The target is a putative transcriptional regulator.

Target sequence: MNANLAPKKLRVRASVLDQARRLCGFTSDEQLGAELGLSSTTVRNLRHGRTSPTLITALKISRLAGVPIEGLIVEQADESAPAA

Starting binder: SRKASEELEYEVRRALVRLLRALERLAASGSDESAAAFWQEEASRFAERLLELLERYEDAGGTRMPPEIERFYERIMRILARIIERAERRNQQ

Predicted complex (target, then binder):
């Protein structure tokens, strides 16, 4: 038996962030961040797949981009502890 | 204030359960496009309600969800992962 399957982490599709900016008329991730209640650094981390969104952040992005939450998310293999 | 926050937490929990159930039924729809469309619309309605409630919770001074509510979030994320995986298999041809 094998119990070492790591759960996948959910990340935001960068294209959905771009759509939220386009629909809201934002020209920067700083403007998008202000709307989401996030710093521009946090938005960049989401864009580059470094962090998972909180539920409220995912819901806000879904509203701004006009995309259901299952359409804004991609799966990413879990970044396990350092290879040792 | 405290009473209002407890009422919001209850409403948040209720919206989370409804969103979770709609997403479970969406995941179970398989290739039935009519059922998938129905449950996707239901999930969207509950997601919008949940967002409205969460925004009011933050406005009332809530900054961190109770641990019970965060466990529902984890379950929602797992169901979303299954929906996304299934949809990606359908789109790869």
């Amino acid at each position: 038996m094998n119990a070492n399957l790591a759960p996948k982490k959910l990340r935001v599709r960068a294209s959905v962030l771009d759509q939220a900016r386009r629909l809201c008329g934002f020209t920067s991730d700083e403007q998008l961040g202000a709307e989401l209640g996030l710093s521009s650094t946090t938005v960049r981390n989401l864009r580059h797949g470094r962090t998972s969104p909180t539920l409220i952040t995912a819901l806000k992005i879904s509203r701004l981009a006009g995309v259901p939450i299952e359409g804004l998310i991609v799966e990413q293999a879990d970044e396990s502890a350092p290879a040792a | 204030s405290r009473k209002a926050s407890e009422e919001l937490e209850y409403e948040v929990r209720r919206a989370l359960v409804r969103l979770l159930r709609a997403l479970e039924r969406l995941a179970a729809s398989g290739s039935d496009e009519s059922a998938a469309a129905f449950w996707q619309e239901e999930a969207s309605r509950f997601a919008e309600r949940l967002l409205e409630l969460l925004e009011r919770y933050e406005d009332a001074g809530g900054t961190r969800m109770p641990p019970e509510i965060e466990r529902f979030y984890e379950r929602i994320m797992r169901i979303l992962a299954r929906i996304i995986e299934r949809a990606e298999r359908r789109n790869q041809q």

Every structure and outcome described here is a computed prediction, not a measurement.

## Step 1

How does L16Y, in the binder's first helix, affect the design?

It ranks lower than the starting design. Leucine only grazes target L55, and with tyrosine the binder cannot be placed reliably. The larger ring may not fit, but the contacts leave the cause open.

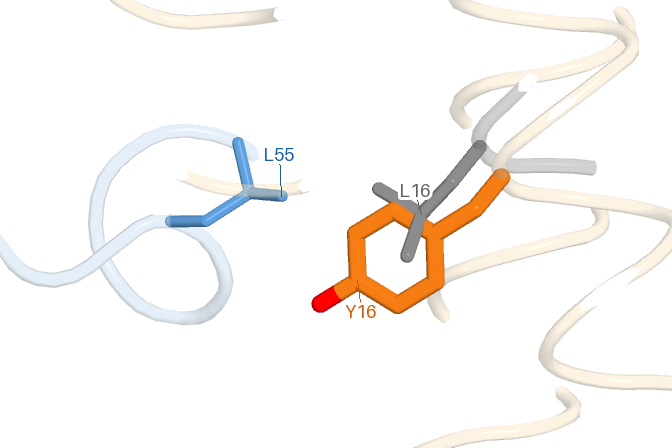
L16Y near target L55, with the old side chain gray, the new one orange and target residues blue. These views use one predicted model apiece and draw its polar contacts as dashes; the text counts only contacts that most of the models share.

## Step 2

What follows from E58R in the second helix?

Predicted binding is much weaker. Glutamate rests against target I56 and forms a salt bridge with target K60. With arginine the binding position becomes uncertain, plausibly because an attraction to K60 turns into repulsion.

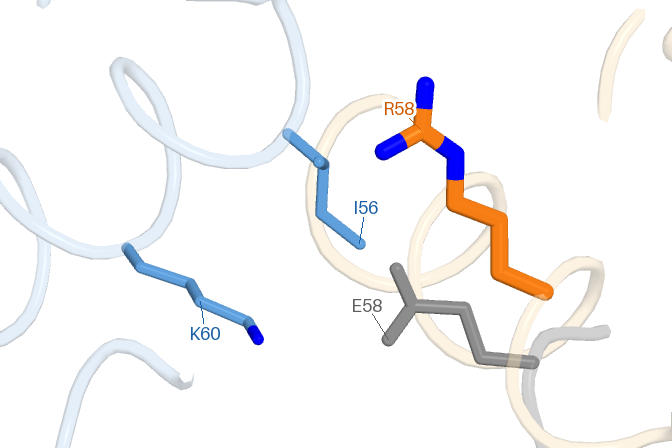
E58R, laid onto the earlier design's pose, with target I56 and K60.

## Step 3

How does E58W fare at the same position?

This replacement is predicted to be strongly deleterious, again without a dependable pose. Tryptophan could in principle cover target I56, but cannot form the salt bridge with K60. Both replacements remove the negative charge, suggesting that it matters here.

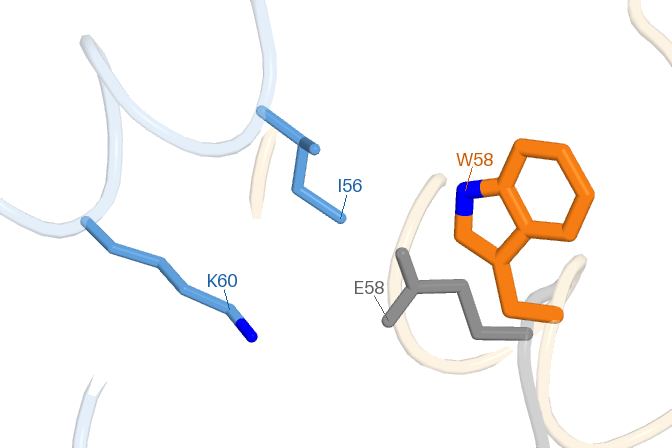
E58W with target I56 and K60.

## Step 4

What does F72L do in the third helix?

Predicted affinity decreases. Phenylalanine has no lasting contact with the target, yet the leucine variant yields no trustworthy complex. The contacts do not explain this, though the ring may support the binder's own fold.

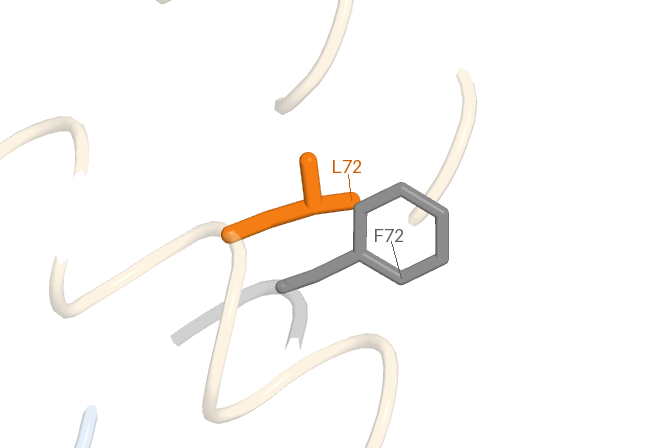
F72L, with no target residue close enough to show.

## Step 5

What is the effect of L80A in the third helix?

It is predicted to be beneficial and becomes the current lead. Leucine touches target I69 and E70, while alanine keeps only E70, and binder I84 loses target I73. However, binder R78 now hydrogen-bonds to the backbone of target K8, lies against L10 and forms a salt bridge with E75. The smaller side chain may let the helix settle differently, bringing R78 into play.

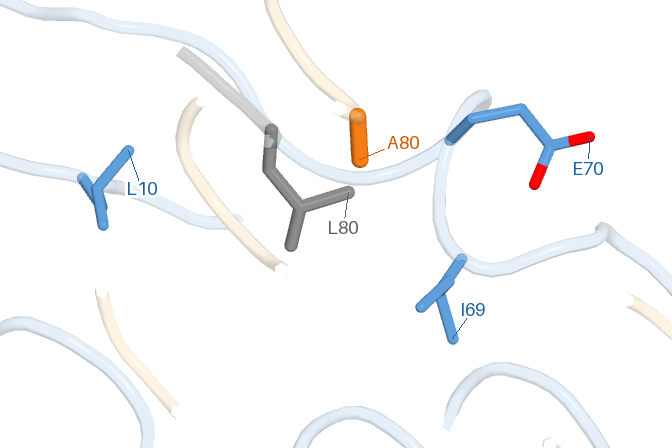
L80A with target L10, I69 and E70.

## Step 6

What happens with I84H, one turn further along?

Predicted affinity increases greatly, making this the current lead, with L80A retained. Isoleucine sits against target E70 and G71, whereas histidine leans on target R13. Binder L23 gains contact with target E70, although binder E88 loses a salt bridge with R13. A flat, polar ring may suit these charged surroundings better than a branched hydrocarbon.

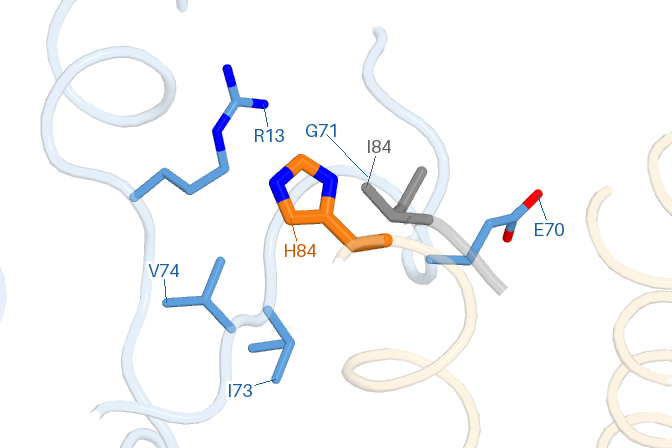
I84H with target R13, E70, G71, I73 and V74.

## Step 7

How does A81M, in the same helix, compare with the current lead?

It ranks far lower. Alanine nestles against target I73, V74 and E75. Methionine keeps E75 and reaches L10 but loses the other two, which suggests that a long side chain holds the helix off this target strand.

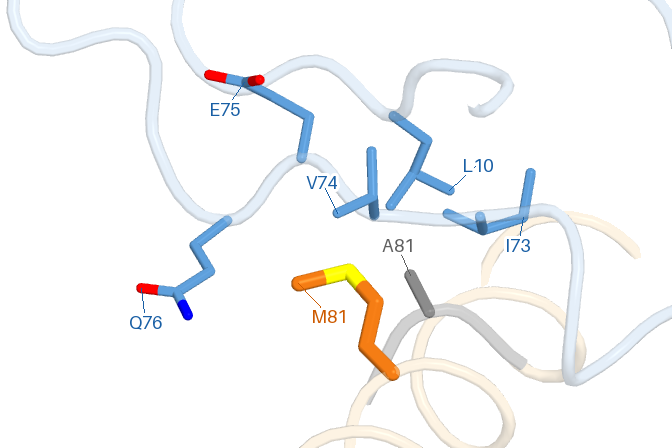
A81M with target L10, I73, V74, E75 and Q76.

## Step 8

What comes of R78Y in the third helix?

The variant is expected to be a weaker binder. Arginine's hydrogen bond to the backbone of target K8 and salt bridge with E75 disappear, and tyrosine merely brushes L10 and E75. Binder A81 also loses target I73 and V74. Arginine's reach and positive charge appear to secure this region.

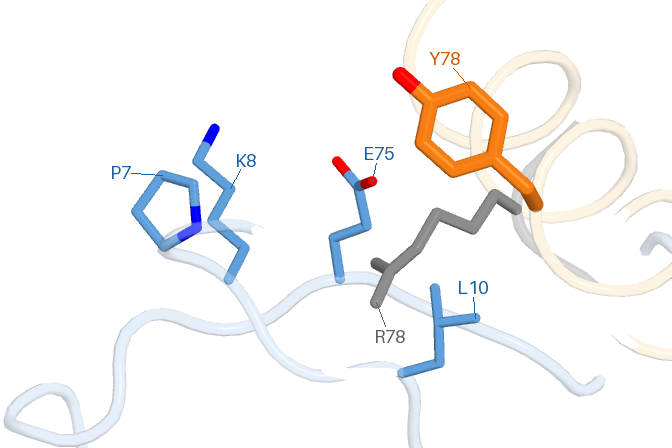
R78Y with target P7, K8, L10 and E75.

## Step 9

How does the design respond to R82E in the third helix?

Predicted binding is weaker. Arginine makes only glancing contact with target E75, glutamate makes no consistent contact, and binder A81 loses target I73 and V74. The added negative charge may repel E75.

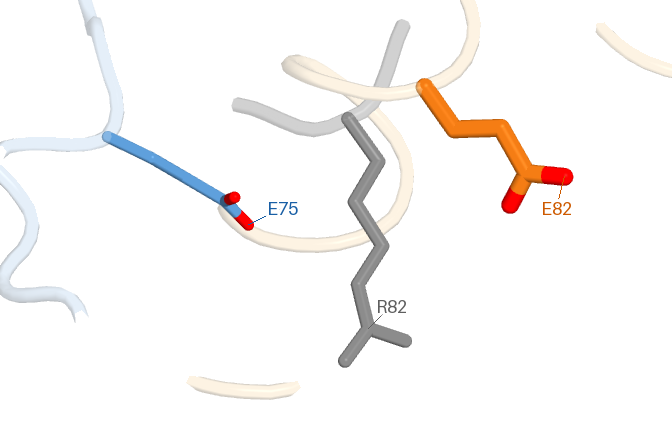
R82E near target E75.

## Step 10

What does M77V change in the third helix?

It is predicted to be deleterious. Methionine reaches the nonpolar target residues L10, A58 and I73, while the shorter valine misses A58. Binder H84 gains a hydrogen bond to target R13, but binder A81 loses target I73 and V74. Methionine's length and flexibility probably fill this patch better.

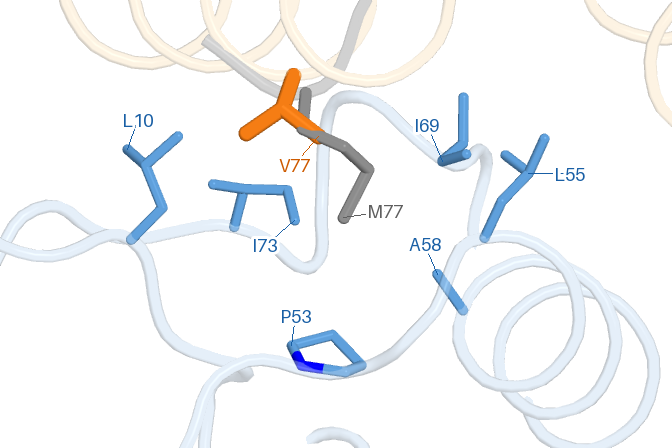
M77V with target L10, P53, L55, A58, I69 and I73.

## Step 11

What is the result of E52R in the second helix?

It is predicted to be neutral, so the current lead stays. Neither side chain engages the target consistently, which may explain why reversing the charge matters so little.

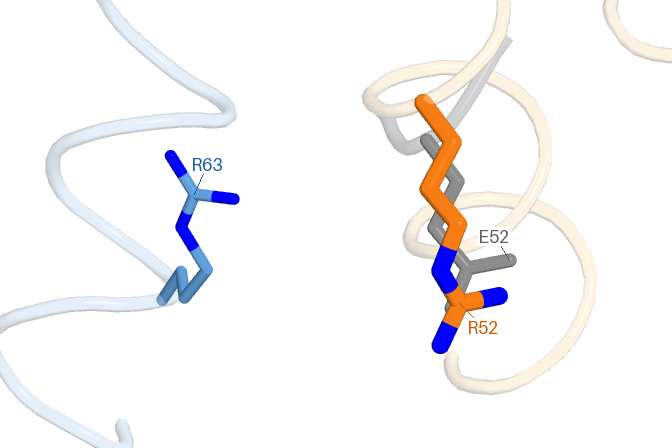
E52R near target R63.

## Step 12

Where does L23N, in the first helix, leave the design?

Predicted affinity decreases sharply. Leucine lies against target E70, which asparagine hardly reaches. Binder L26 loses E70 too, although binder H84 gains target G71. Leucine probably covers the nonpolar stem of E70, and asparagine, being polar and less suited to helices, may also unsettle the binder.

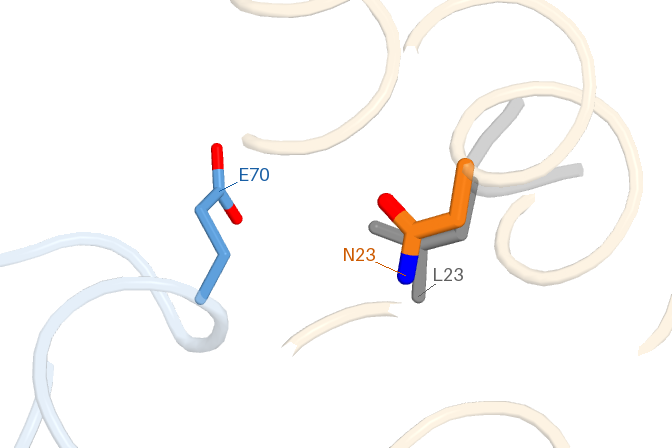
L23N with target E70.

## Step 13

How does E52L fare in the second helix?

Predicted binding is essentially unchanged. Like glutamate and arginine, leucine finds no regular partner on the target, so the position seems indifferent to these chemistries.

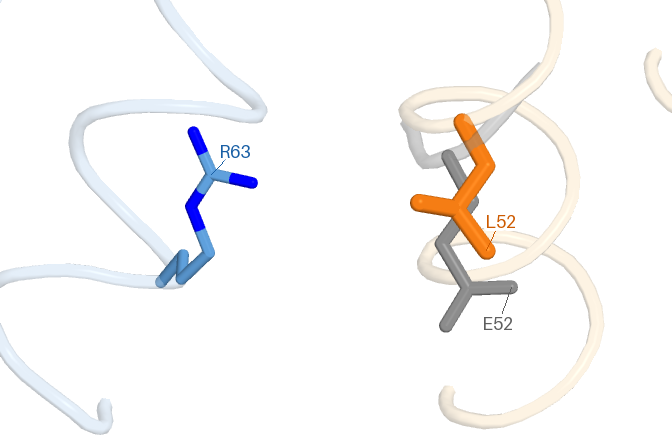
E52L near target R63.

## Step 14

What follows from L19H in the first helix?

The design ranks higher and becomes the current lead, keeping both earlier replacements. Leucine has no persistent target contact, but histidine meets target I69. In the third helix, binder I76 gains target L55, binder M77 gains target T54, and binder A80 gains target I69. The ring may fill a gap and help that helix seat more closely.

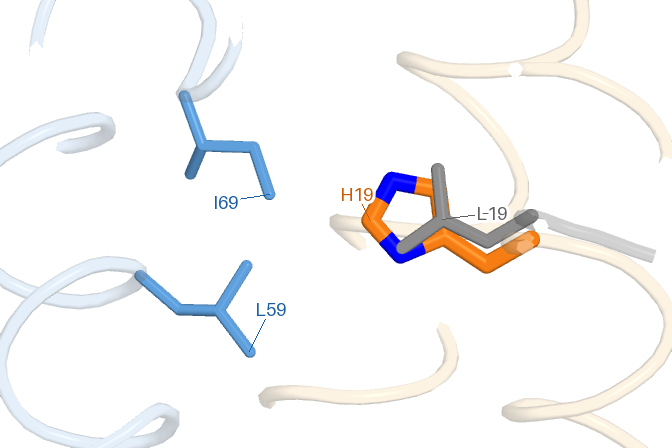
L19H with target L59 and I69.

## Step 15

What does R82L do in the third helix?

It ranks about level with the current lead and is not kept. Neither arginine nor leucine holds a target contact here. Although the lead has changed since R82E, the comparison suggests that adding a negative charge mattered more than losing arginine.

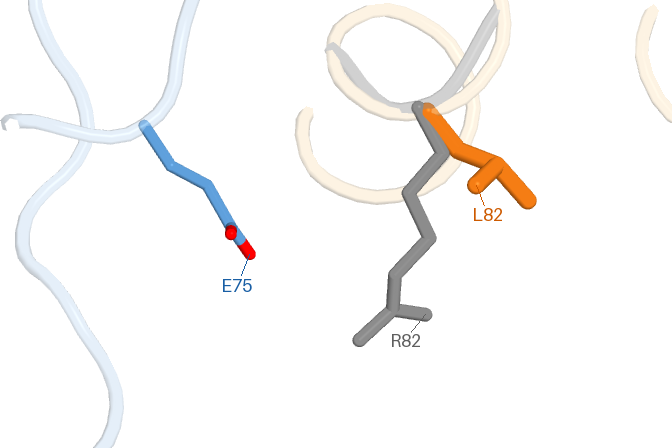
R82L near target E75.

## Step 16

What is the effect of Y10E in the first helix?

It is predicted to be neutral and is not carried forward. Neither tyrosine nor glutamate makes sustained contact with the target, consistent with a position outside the interface.

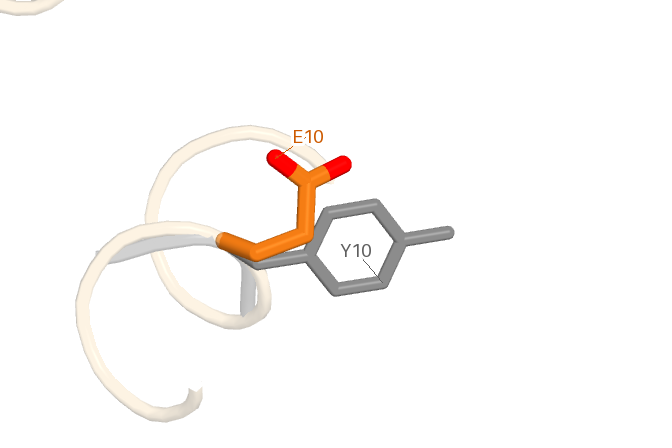
Y10E, with no target residue close enough to show.

## The resulting design

The best design, L19H+L80A+I84H, ranks far higher than the start, and its interface is predicted with confidence.

Final binder: SRKASEELEYEVRRALVRHLRALERLAASGSDESAAAFWQEEASRFAERLLELLERYEDAGGTRMPPEIERFYERIMRIAARIHERAERRNQQ

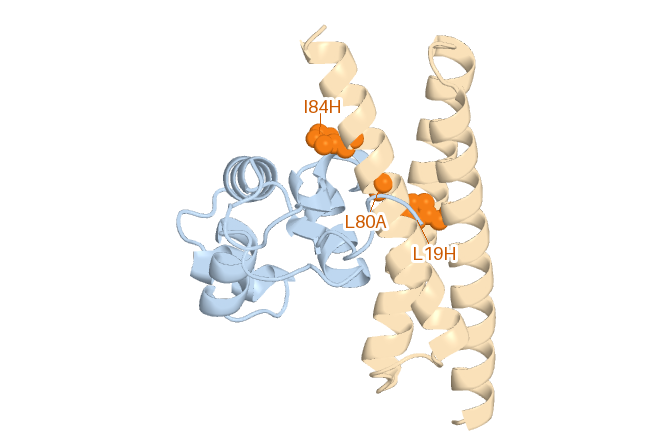
The final complex, with the target pale blue, the binder pale orange and side chains that differ from the start as orange spheres.

## What the target wants

The predictions favor nonpolar coverage of target L10, L55, I56, L59 and I73. Binder L50, L51, L54, Y73 and I76 contribute, though they were never varied, and M77 is preferred to the shorter valine. Around this core, the models favor complementary charges: binder E58 for target K60 and binder R78 for target E75, with the untested binder E55 pairing with target R63.

Close to target I69, E70, I73 and V74, small alanines are favored at binder positions 80 and 81. Histidines suit binder positions 19 and 84, against target I69 and R13 respectively, and binder L23 suits target E70.

The predictions argue against bulk at binder positions 80 and 81, removing the charges at 58 or 78, asparagine at 23 and an acid at 82. Binder L16 and F72 appear worth keeping despite little or no target contact, while binder positions 10 and 52 tolerate the replacements tried.